Student: An arginine stands out at this site, on a helix where two more arginines border a hydrophobic patch. The target is a STAS domain-containing protein from Streptomyces, with this sequence: MLISHVFEDRVLHVTLLRDLDVAGRAAAALHIETLLSAHCPRHVRIQLPTTDPSPASLSVLARARRLCEGLGVPLSVVGPVRIGPRARPAAA

The starting design is a 68-residue minibinder: SPEKRMELAILLKAFPKFVKFYTEQLKAFAEAGDEEGYRKTAKEFADDVEEATGLIREIIAAIEAEEQ

Backbone model:
């Protein structure tokens, strides 16, 4: 819905496709939780769509971090793909 | 690294809006007399702040390691 992902080399790469509002917060958090259960990654990277994230987007990051900590999985936040992103998903 | 500094700036800049978002929700529950909603939201606020602070601290630690 508001999230895309790639699972590669045991890393779950989650992209927030747009900045979230209150209405999208629960769905995004549940989707991330589902991906964690499905892939059992060794690392999670969550990419933001903006340099000015909403409170709802931050809440989702916080909740994702709490889930990852419970699983012993490192989580990184990644800024928006703005500066020279050759590696954007090739035609995905 | 420039990426880590940008990520830190993003989180620090967004943090006041995040606090205000929760503060306004708590006020609304208090005004409505919804004690359960208030209590649940207050716990969520505390939990979310703790995690957001953790993200910030980890980025700061990474930057400091680079400036070794």
């Amino acid at each position: 819905m508001l999230i895309s992902h790639v699972f590669e080399d045991r890393v779950l790469h989650v992209t927030l496709l747009r900045d979230l509002d209150v209405a999208g917060r629960a769905a995004a958090a549940l989707h991330i939780e589902t991906l964690l259960s499905a892939h059992c990654p060794r690392h999670v990277r969550i990419q933001l769509p903006t340099t000015d994230p909403s409170p709802a987007s931050l809440s989702v990051l916080a909740r994702a971090r709490r889930l990852c900590e419970g699983l012993g999985v490192p989580l990184s936040v990644v800024g928006p793909v703005r500066i020279g992103p050759r590696a954007r998903p090739a035609a995905a | 690294s420039p990426e880590k500094r940008m990520e830190l700036a993003i989180l620090l800049k967004a943090f006041p809006k995040f606090v205000k978002f929760y503060t306004e929700q708590l006020k609304a529950f208090a005004e409505a007399g919804d004690e359960e909603g208030y209590r649940k939201t207050a716990k969520e606020f505390a939990d979310d702040v703790e995690e957001a602070t953790g993200l910030i601290r980890e980025i700061i630690a990474a930057i400091e390691a680079e400036e070794q």

Tutor: It meets the target through two helices. Every structure we discuss, and every gain, loss or tie, is computed rather than measured.

Student: In binder helix 1, Phe21 rests against target Val22 and Pro55. Is p.Phe21Ile harmful or helpful?

Tutor: Very harmful, by the prediction. The mutant has no reliable placement on the target, so contacts cannot explain it. Perhaps isoleucine, which branches next to the backbone, fits this helical position poorly.

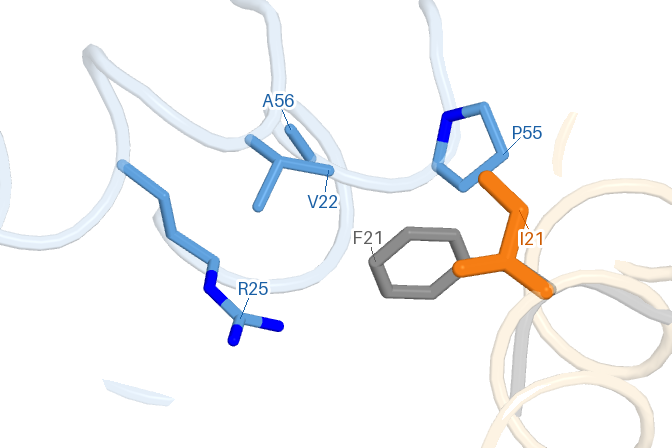
The p.Phe21Ile mutant is laid onto the earlier pose, with the old side chain gray, the new one orange, and target Val22, Arg25 and Pro55 blue. The close-ups each come from a single predicted structure, whose polar contacts are dashed; the discussion ignores those that don't recur across predictions.

Student: In binder helix 2, Glu51 touches target Ala62, Arg65 and Arg66, forming a salt bridge with Arg65 but lying near Glu69. Does p.Glu51Gly improve predicted binding?

Tutor: Yes, and it becomes the running best. Glycine only grazes that helix, while binder Leu55 gains contact with target Leu61 and Leu75. Relief from repulsion by Glu69 probably outweighs the lost salt bridge.

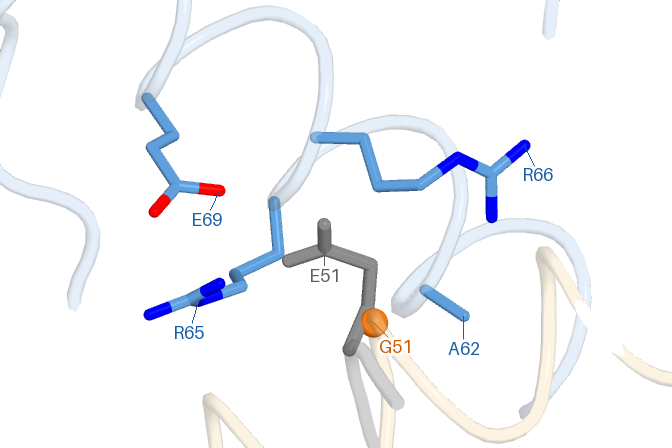
Here p.Glu51Gly faces target Ala62, Arg65, Arg66 and Glu69.

Student: Back at binder Phe21, beside target Val22 and Pro55, does p.Phe21Trp make the binder stickier?

Tutor: No, it is modelled as about equally sticky, so phenylalanine stays. Tryptophan keeps both contacts and adds target Arg25 and Ala56, but binder Lys17 loses touch with Pro55, possibly offsetting the gain.

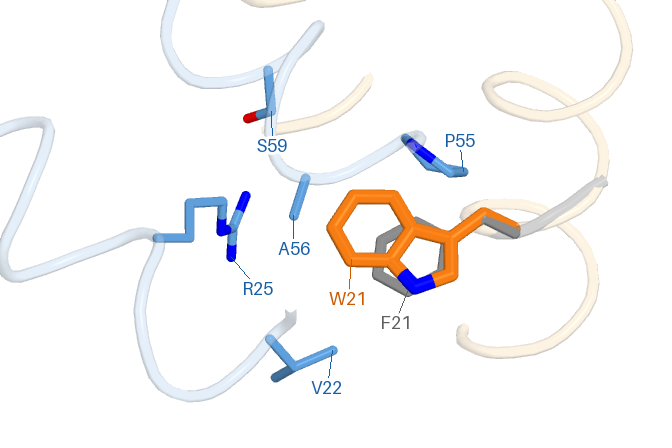
This shows p.Phe21Trp with target Val22, Arg25, Pro55 and Ala56.

Student: Binder Gly54 just brushes target Arg65. Comment on whether p.Gly54Lys favours or disfavours binding.

Tutor: It is predicted to do neither, and is not kept. Lysine lies along target Arg65 and pairs with Glu69, but binder Asp47 and Asp48 lose their polar links to target Arg66, which looks like an even trade.

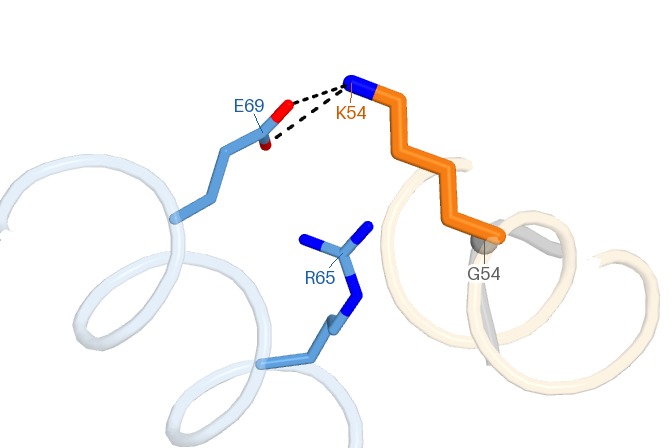
Target Arg65 and Glu69 appear beside p.Gly54Lys.

Student: Binder Ile10 contacts target Thr51 and Pro53, while binder Asp47 touches target Arg66, with a backbone hydrogen bond. Does the p.Ile10Tyr/p.Asp47Gln mutant bind more tightly than the running best?

Tutor: No, less tightly in the prediction. Gln47 preserves the Arg66 contacts, while Tyr10 trades Pro53 for target Gly79 and Pro80. Binder Lys17 and Glu44 also lose target Pro55 and Arg25, respectively. Either the bulky ring or the missing charge could be responsible.

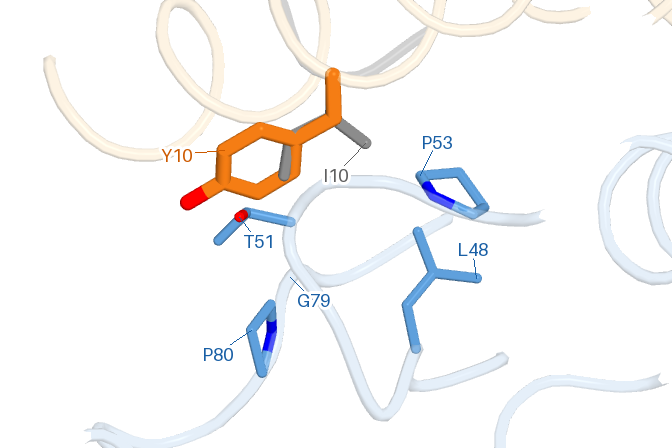
Here p.Ile10Tyr sits among target Thr51, Pro53, Gly79 and Pro80.

Student: Binder Glu7 meets target Val77 and Val78, and binder Leu55 nestles among target Leu61, Arg65, Leu75 and Val77. Is p.Glu7Gln/p.Leu55Ala harmful or helpful?

Tutor: Very harmful, as computed. Gln7 hydrogen-bonds to the Val77 backbone, but Ala55 reaches only Arg65. Withdrawing from the hydrophobic patch is a plausible cause, although neither substitution is seen alone.

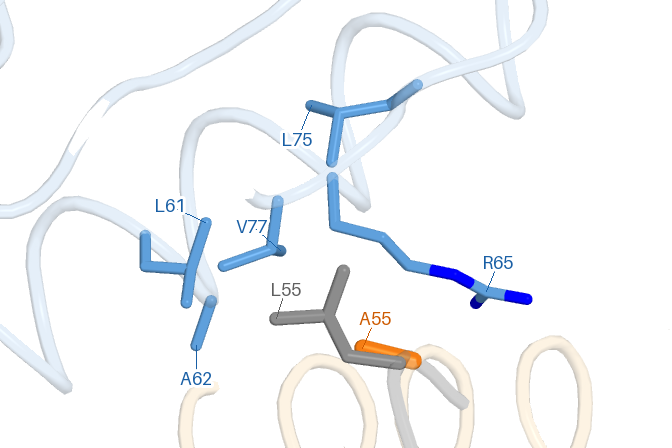
This shows p.Leu55Ala with target Leu61, Arg65, Leu75 and Val77.

Student: Binder Gly51 hardly reaches target Ala62, Arg65 and Arg66. Does p.Gly51Gln make the binder stickier?

Tutor: No, predicted stickiness is about equal, and glycine stays. Glutamine contacts all three and hydrogen-bonds to target Arg65 and Glu69, though polar links to target Arg25 and Arg66 disappear elsewhere. Since it is about glutamate's size, the original trouble was probably charge.

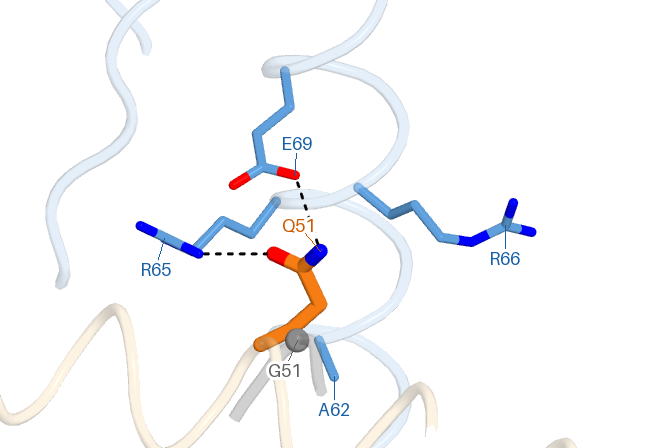
Target Ala62, Arg65, Arg66 and Glu69 appear beside p.Gly51Gln.

Student: Binder Asp48 hydrogen-bonds to target Ser59, touches Ala62 and pairs with Arg66. Binder Glu58 pairs with target Arg65. Does p.Asp48Asn/p.Glu58Leu favour or disfavour binding?

Tutor: It strongly disfavours predicted binding. Asn48 still touches Ser59 and Ala62 but loses the hydrogen bond and salt bridge, and Leu58 scarcely meets Arg65. This arginine-rich face likely needs acidic partners, though the blame cannot be divided here.

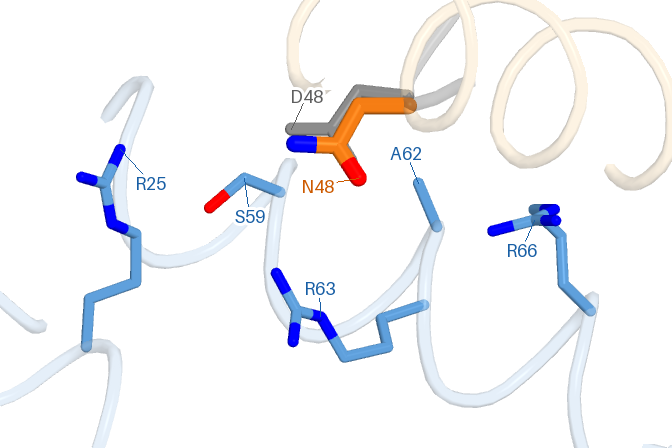
Here p.Asp48Asn faces target Ser59, Ala62, Arg63 and Arg66.

Student: In binder helix 1, Phe18 presses against target Pro55, Leu58 and Ser59. Does the p.Phe18Leu mutant bind more tightly than the running best?

Tutor: Yes, more tightly as modelled, so it is carried forward with Gly51. Leucine retains Pro55 and Leu58 and gives up Ser59. A slimmer hydrophobic side chain may fit without crowding the polar serine.

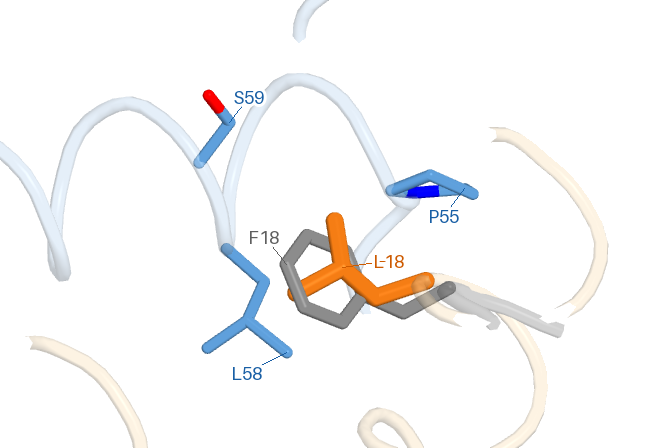
This shows p.Phe18Leu with target Pro55, Leu58 and Ser59.

Student: Binder Asp48 now pairs with target Arg63, still engaging Ser59 and Ala62. Is p.Asp48Met harmful or helpful?

Tutor: Severely harmful, the prediction suggests, and no trustworthy complex emerges. Methionine presumably cannot replace a carboxylate between a hydroxyl group and an arginine.

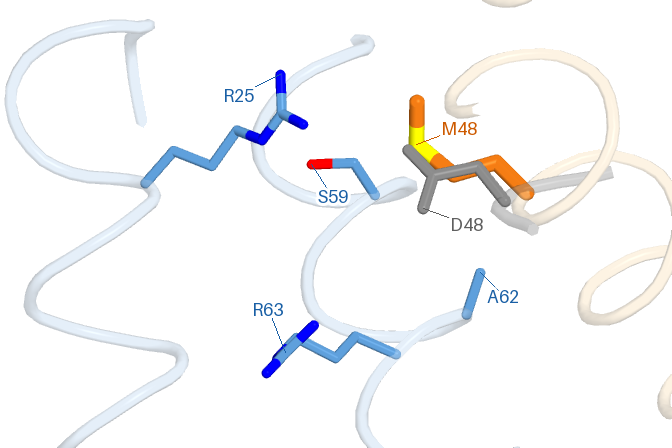
Target Ser59, Ala62 and Arg63 appear beside p.Asp48Met.

Student: Binder Phe21 still leans on target Val22 and Pro55. Does p.Phe21Ala improve binding?

Tutor: No, it is computed as roughly neutral and is not kept. Alanine touches only Pro55, so the ring seems dispensable. That points to shape rather than size as isoleucine's problem, although that mutant has a different background.

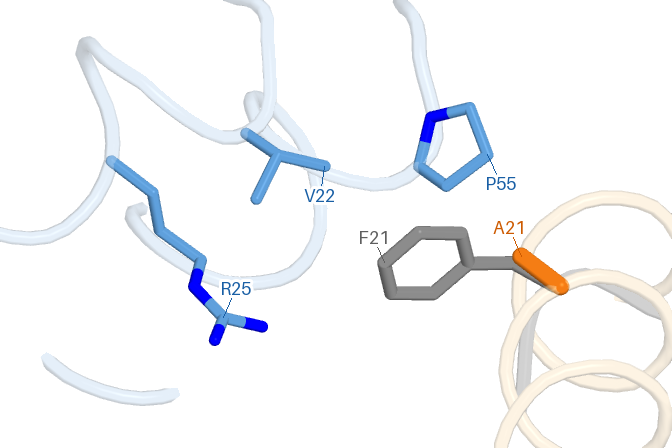
Here p.Phe21Ala faces target Val22, Arg25 and Pro55.

Student: Binder Asp47 forms a salt bridge with target Arg66, and binder Asp48 engages target Ser59, Ala62 and Arg63. Does p.Asp47Trp/p.Asp48Gln make the binder stickier?

Tutor: No, it is expected to be far less sticky, and its position on the target is uncertain. Losing two acids beside the arginines could explain this, as could the added bulk.

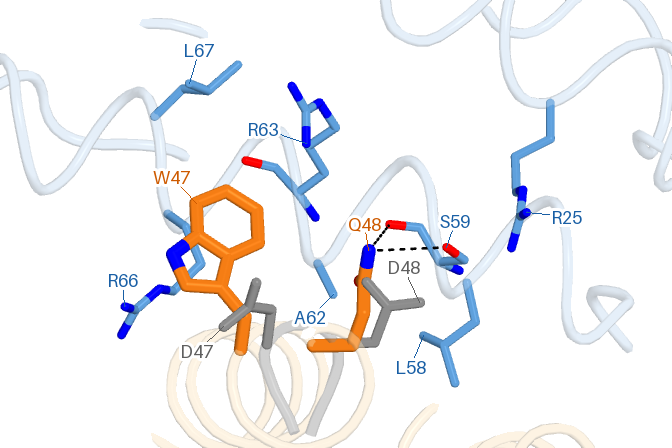
This shows p.Asp47Trp/p.Asp48Gln with target Ser59, Ala62, Arg63 and Arg66.

Student: Binder Ile10 touches target Thr51 and Pro53. Binder Lys17 pairs with target Asp52 and hydrogen-bonds to the Pro53 backbone. Comment on whether p.Ile10Gln/p.Lys17Trp favours or disfavours binding.

Tutor: It greatly disfavours modelled binding, leaving no dependable pose. Both a hydrophobic contact and a charge pair on that target loop are probably compromised, but their effects cannot be separated.

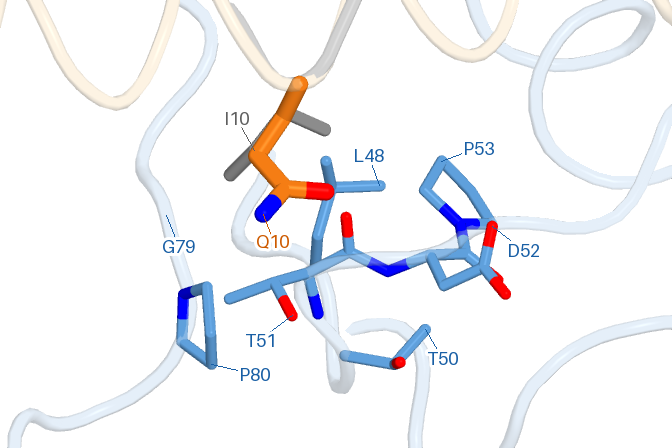
With the mutant laid onto the earlier pose, p.Ile10Gln appears near target Thr51, Asp52 and Pro53.

Student: Take binder Asp48 alone, with its target partners Ser59, Ala62 and Arg63. Does the p.Asp48Asn mutant bind more tightly than the running best?

Tutor: No, it is predicted to bind less tightly. Asparagine keeps the Ser59 hydrogen bond but loses Ala62 and the Arg63 salt bridge. Its shape is nearly aspartate's, so the charge itself appears to matter.

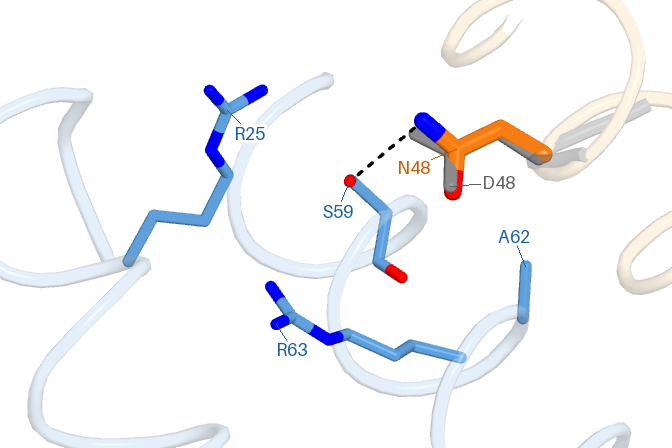
Target Arg25, Ser59, Ala62 and Arg63 appear beside p.Asp48Asn.

Student: Binder Ile10 sits against target Thr51 and Pro53, and binder Gly51 skims target Ala62, Arg65 and Arg66. Is p.Ile10Tyr/p.Gly51Leu harmful or helpful?

Tutor: Very harmful in the prediction, with no convincing arrangement from which to read contacts. Either larger side chain might crowd the interface. Tyr10 now features in two poorer mutants, but never alone.

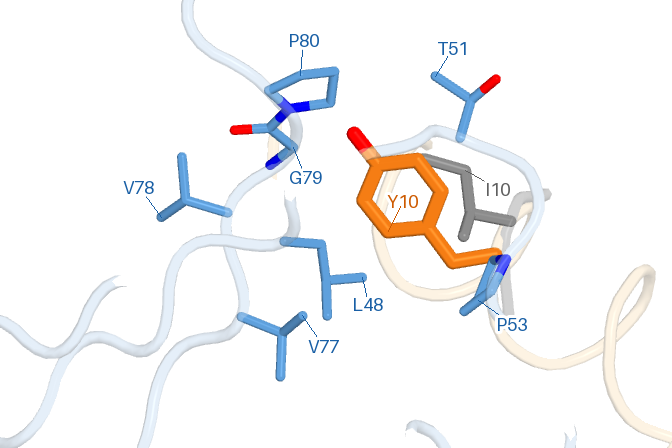
Here p.Ile10Tyr lies near target Thr51, Pro53, Val77 and Pro80.

Student: In binder helix 2, Glu58 pairs with target Arg65, while binder Ile59 has no consistent partner. Does p.Glu58Asp/p.Ile59Lys improve binding?

Tutor: Yes, as computed, and both join the running best. Asp58 keeps the salt bridge and Lys59 hydrogen-bonds to the backbone of target Val77, though binder Asp48 and Leu55 lose target Ala62 and Leu75, respectively. The new link to the strand may help, but so may the shorter acid.

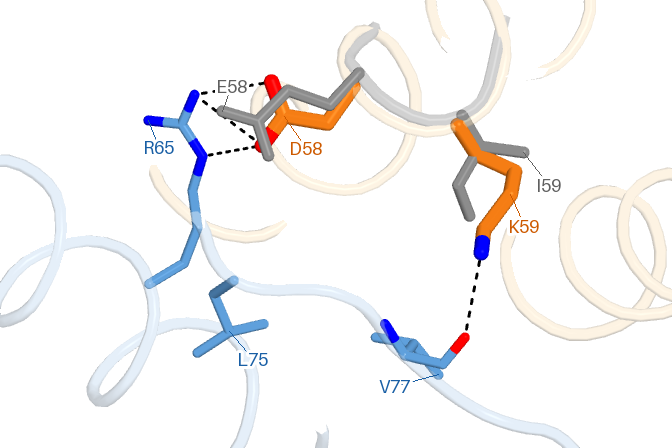
This shows p.Glu58Asp/p.Ile59Lys with target Arg65, Leu75 and Val77.

Student: Binder Leu11 contacts target Val77, and binder Gly54 grazes target Arg65. Does p.Leu11Phe/p.Gly54Asp make the binder stickier?

Tutor: No, about equally sticky in the model, so neither is kept. Phe11 still meets Val77, and Asp54 rests against Arg65 without a salt bridge. Changes elsewhere may cancel: for example, binder Glu44 gains target Arg63, while binder Leu55 loses Val77.

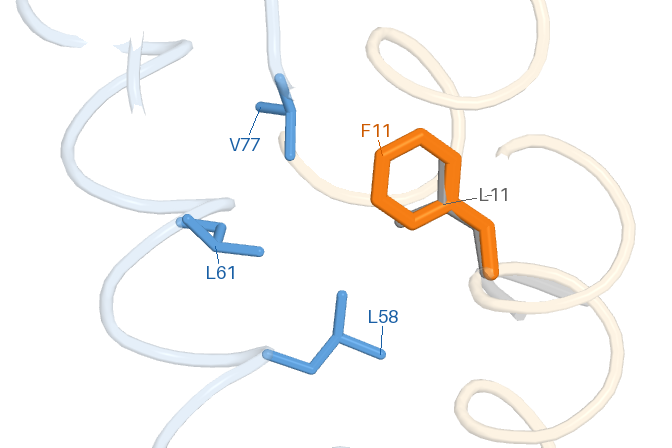
Target Leu58, Leu61 and Val77 appear beside p.Leu11Phe in the double mutant.

Student: Does p.Leu11Phe alone, at that same contact with target Val77, favour or disfavour binding?

Tutor: Neither, by the prediction, and leucine stays. The ring touches Val77, but binder Leu55 again loses that residue and binder Ala52 loses target Leu58. The extra bulk seems merely to displace neighbours.

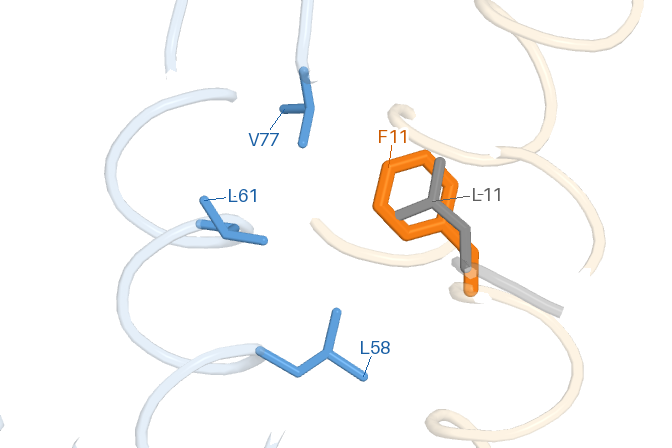
Here p.Leu11Phe alone faces target Leu58, Leu61 and Val77.

Student: Binder Leu18 lies against target Pro55 and Leu58. Does the p.Leu18Met mutant bind more tightly than the running best?

Tutor: No, about as tightly in the prediction, so leucine remains. Methionine makes the same contacts, suggesting that either medium-sized hydrophobic side chain suits this spot.

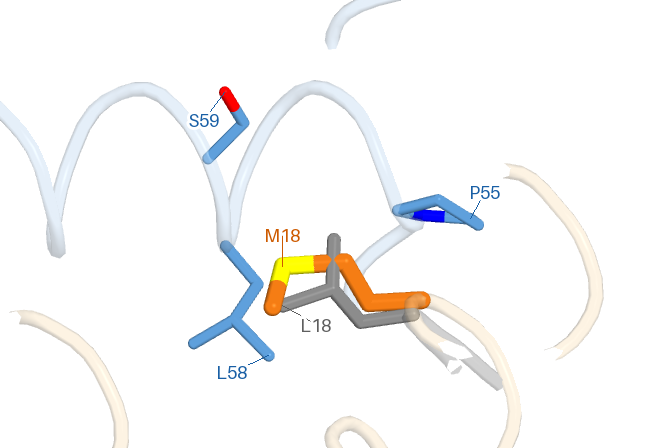
This shows p.Leu18Met with target Pro55, Leu58 and Ser59.

Student: Which design ranks best overall?

Tutor: The one carrying p.Phe18Leu/p.Glu51Gly/p.Glu58Asp/p.Ile59Lys. It ranks far above the start, with a confidently predicted interface, and reads: SPEKRMELAILLKAFPKLVKFYTEQLKAFAEAGDEEGYRKTAKEFADDVEGATGLIRDKIAAIEAEEQ

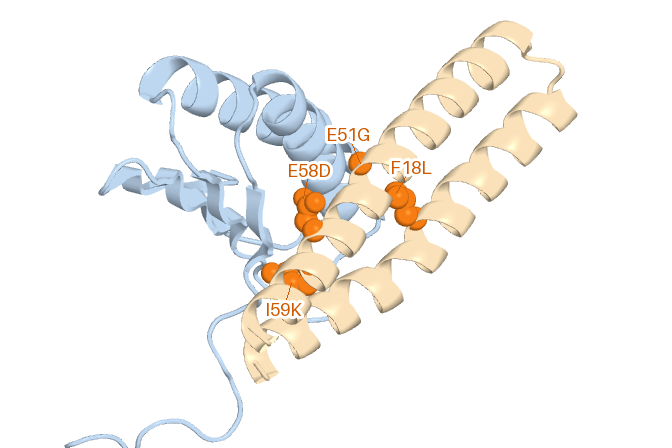
The whole final complex shows the target in pale blue and the binder in pale orange, with side chains that differ from the start as orange spheres.

Student: So what does this target want from a binder?

Tutor: The predictions favour acids facing its arginines. The clearest is binder Asp48, which engages target Ser59, Arg63 and Arg66, and where even asparagine falls short. They also favour binder Asp58 and Lys59 as a pair, reaching target Arg65 and the Val77 backbone. At binder position 51, near target Glu69, they prefer glycine or glutamine to glutamate.

For packing, they favour leucine or methionine over phenylalanine at binder position 18, against target Pro55 and Leu58. Binder Leu55 on the hydrophobic patch, and binder Ile10 and Lys17 on the target loop, look worth keeping, though that evidence comes from double mutants. Extra bulk at binder positions 11, 21 and 54 brings no predicted gain. The things to avoid are isoleucine at 21, a like charge beside target Glu69, and loss of the acid at 48.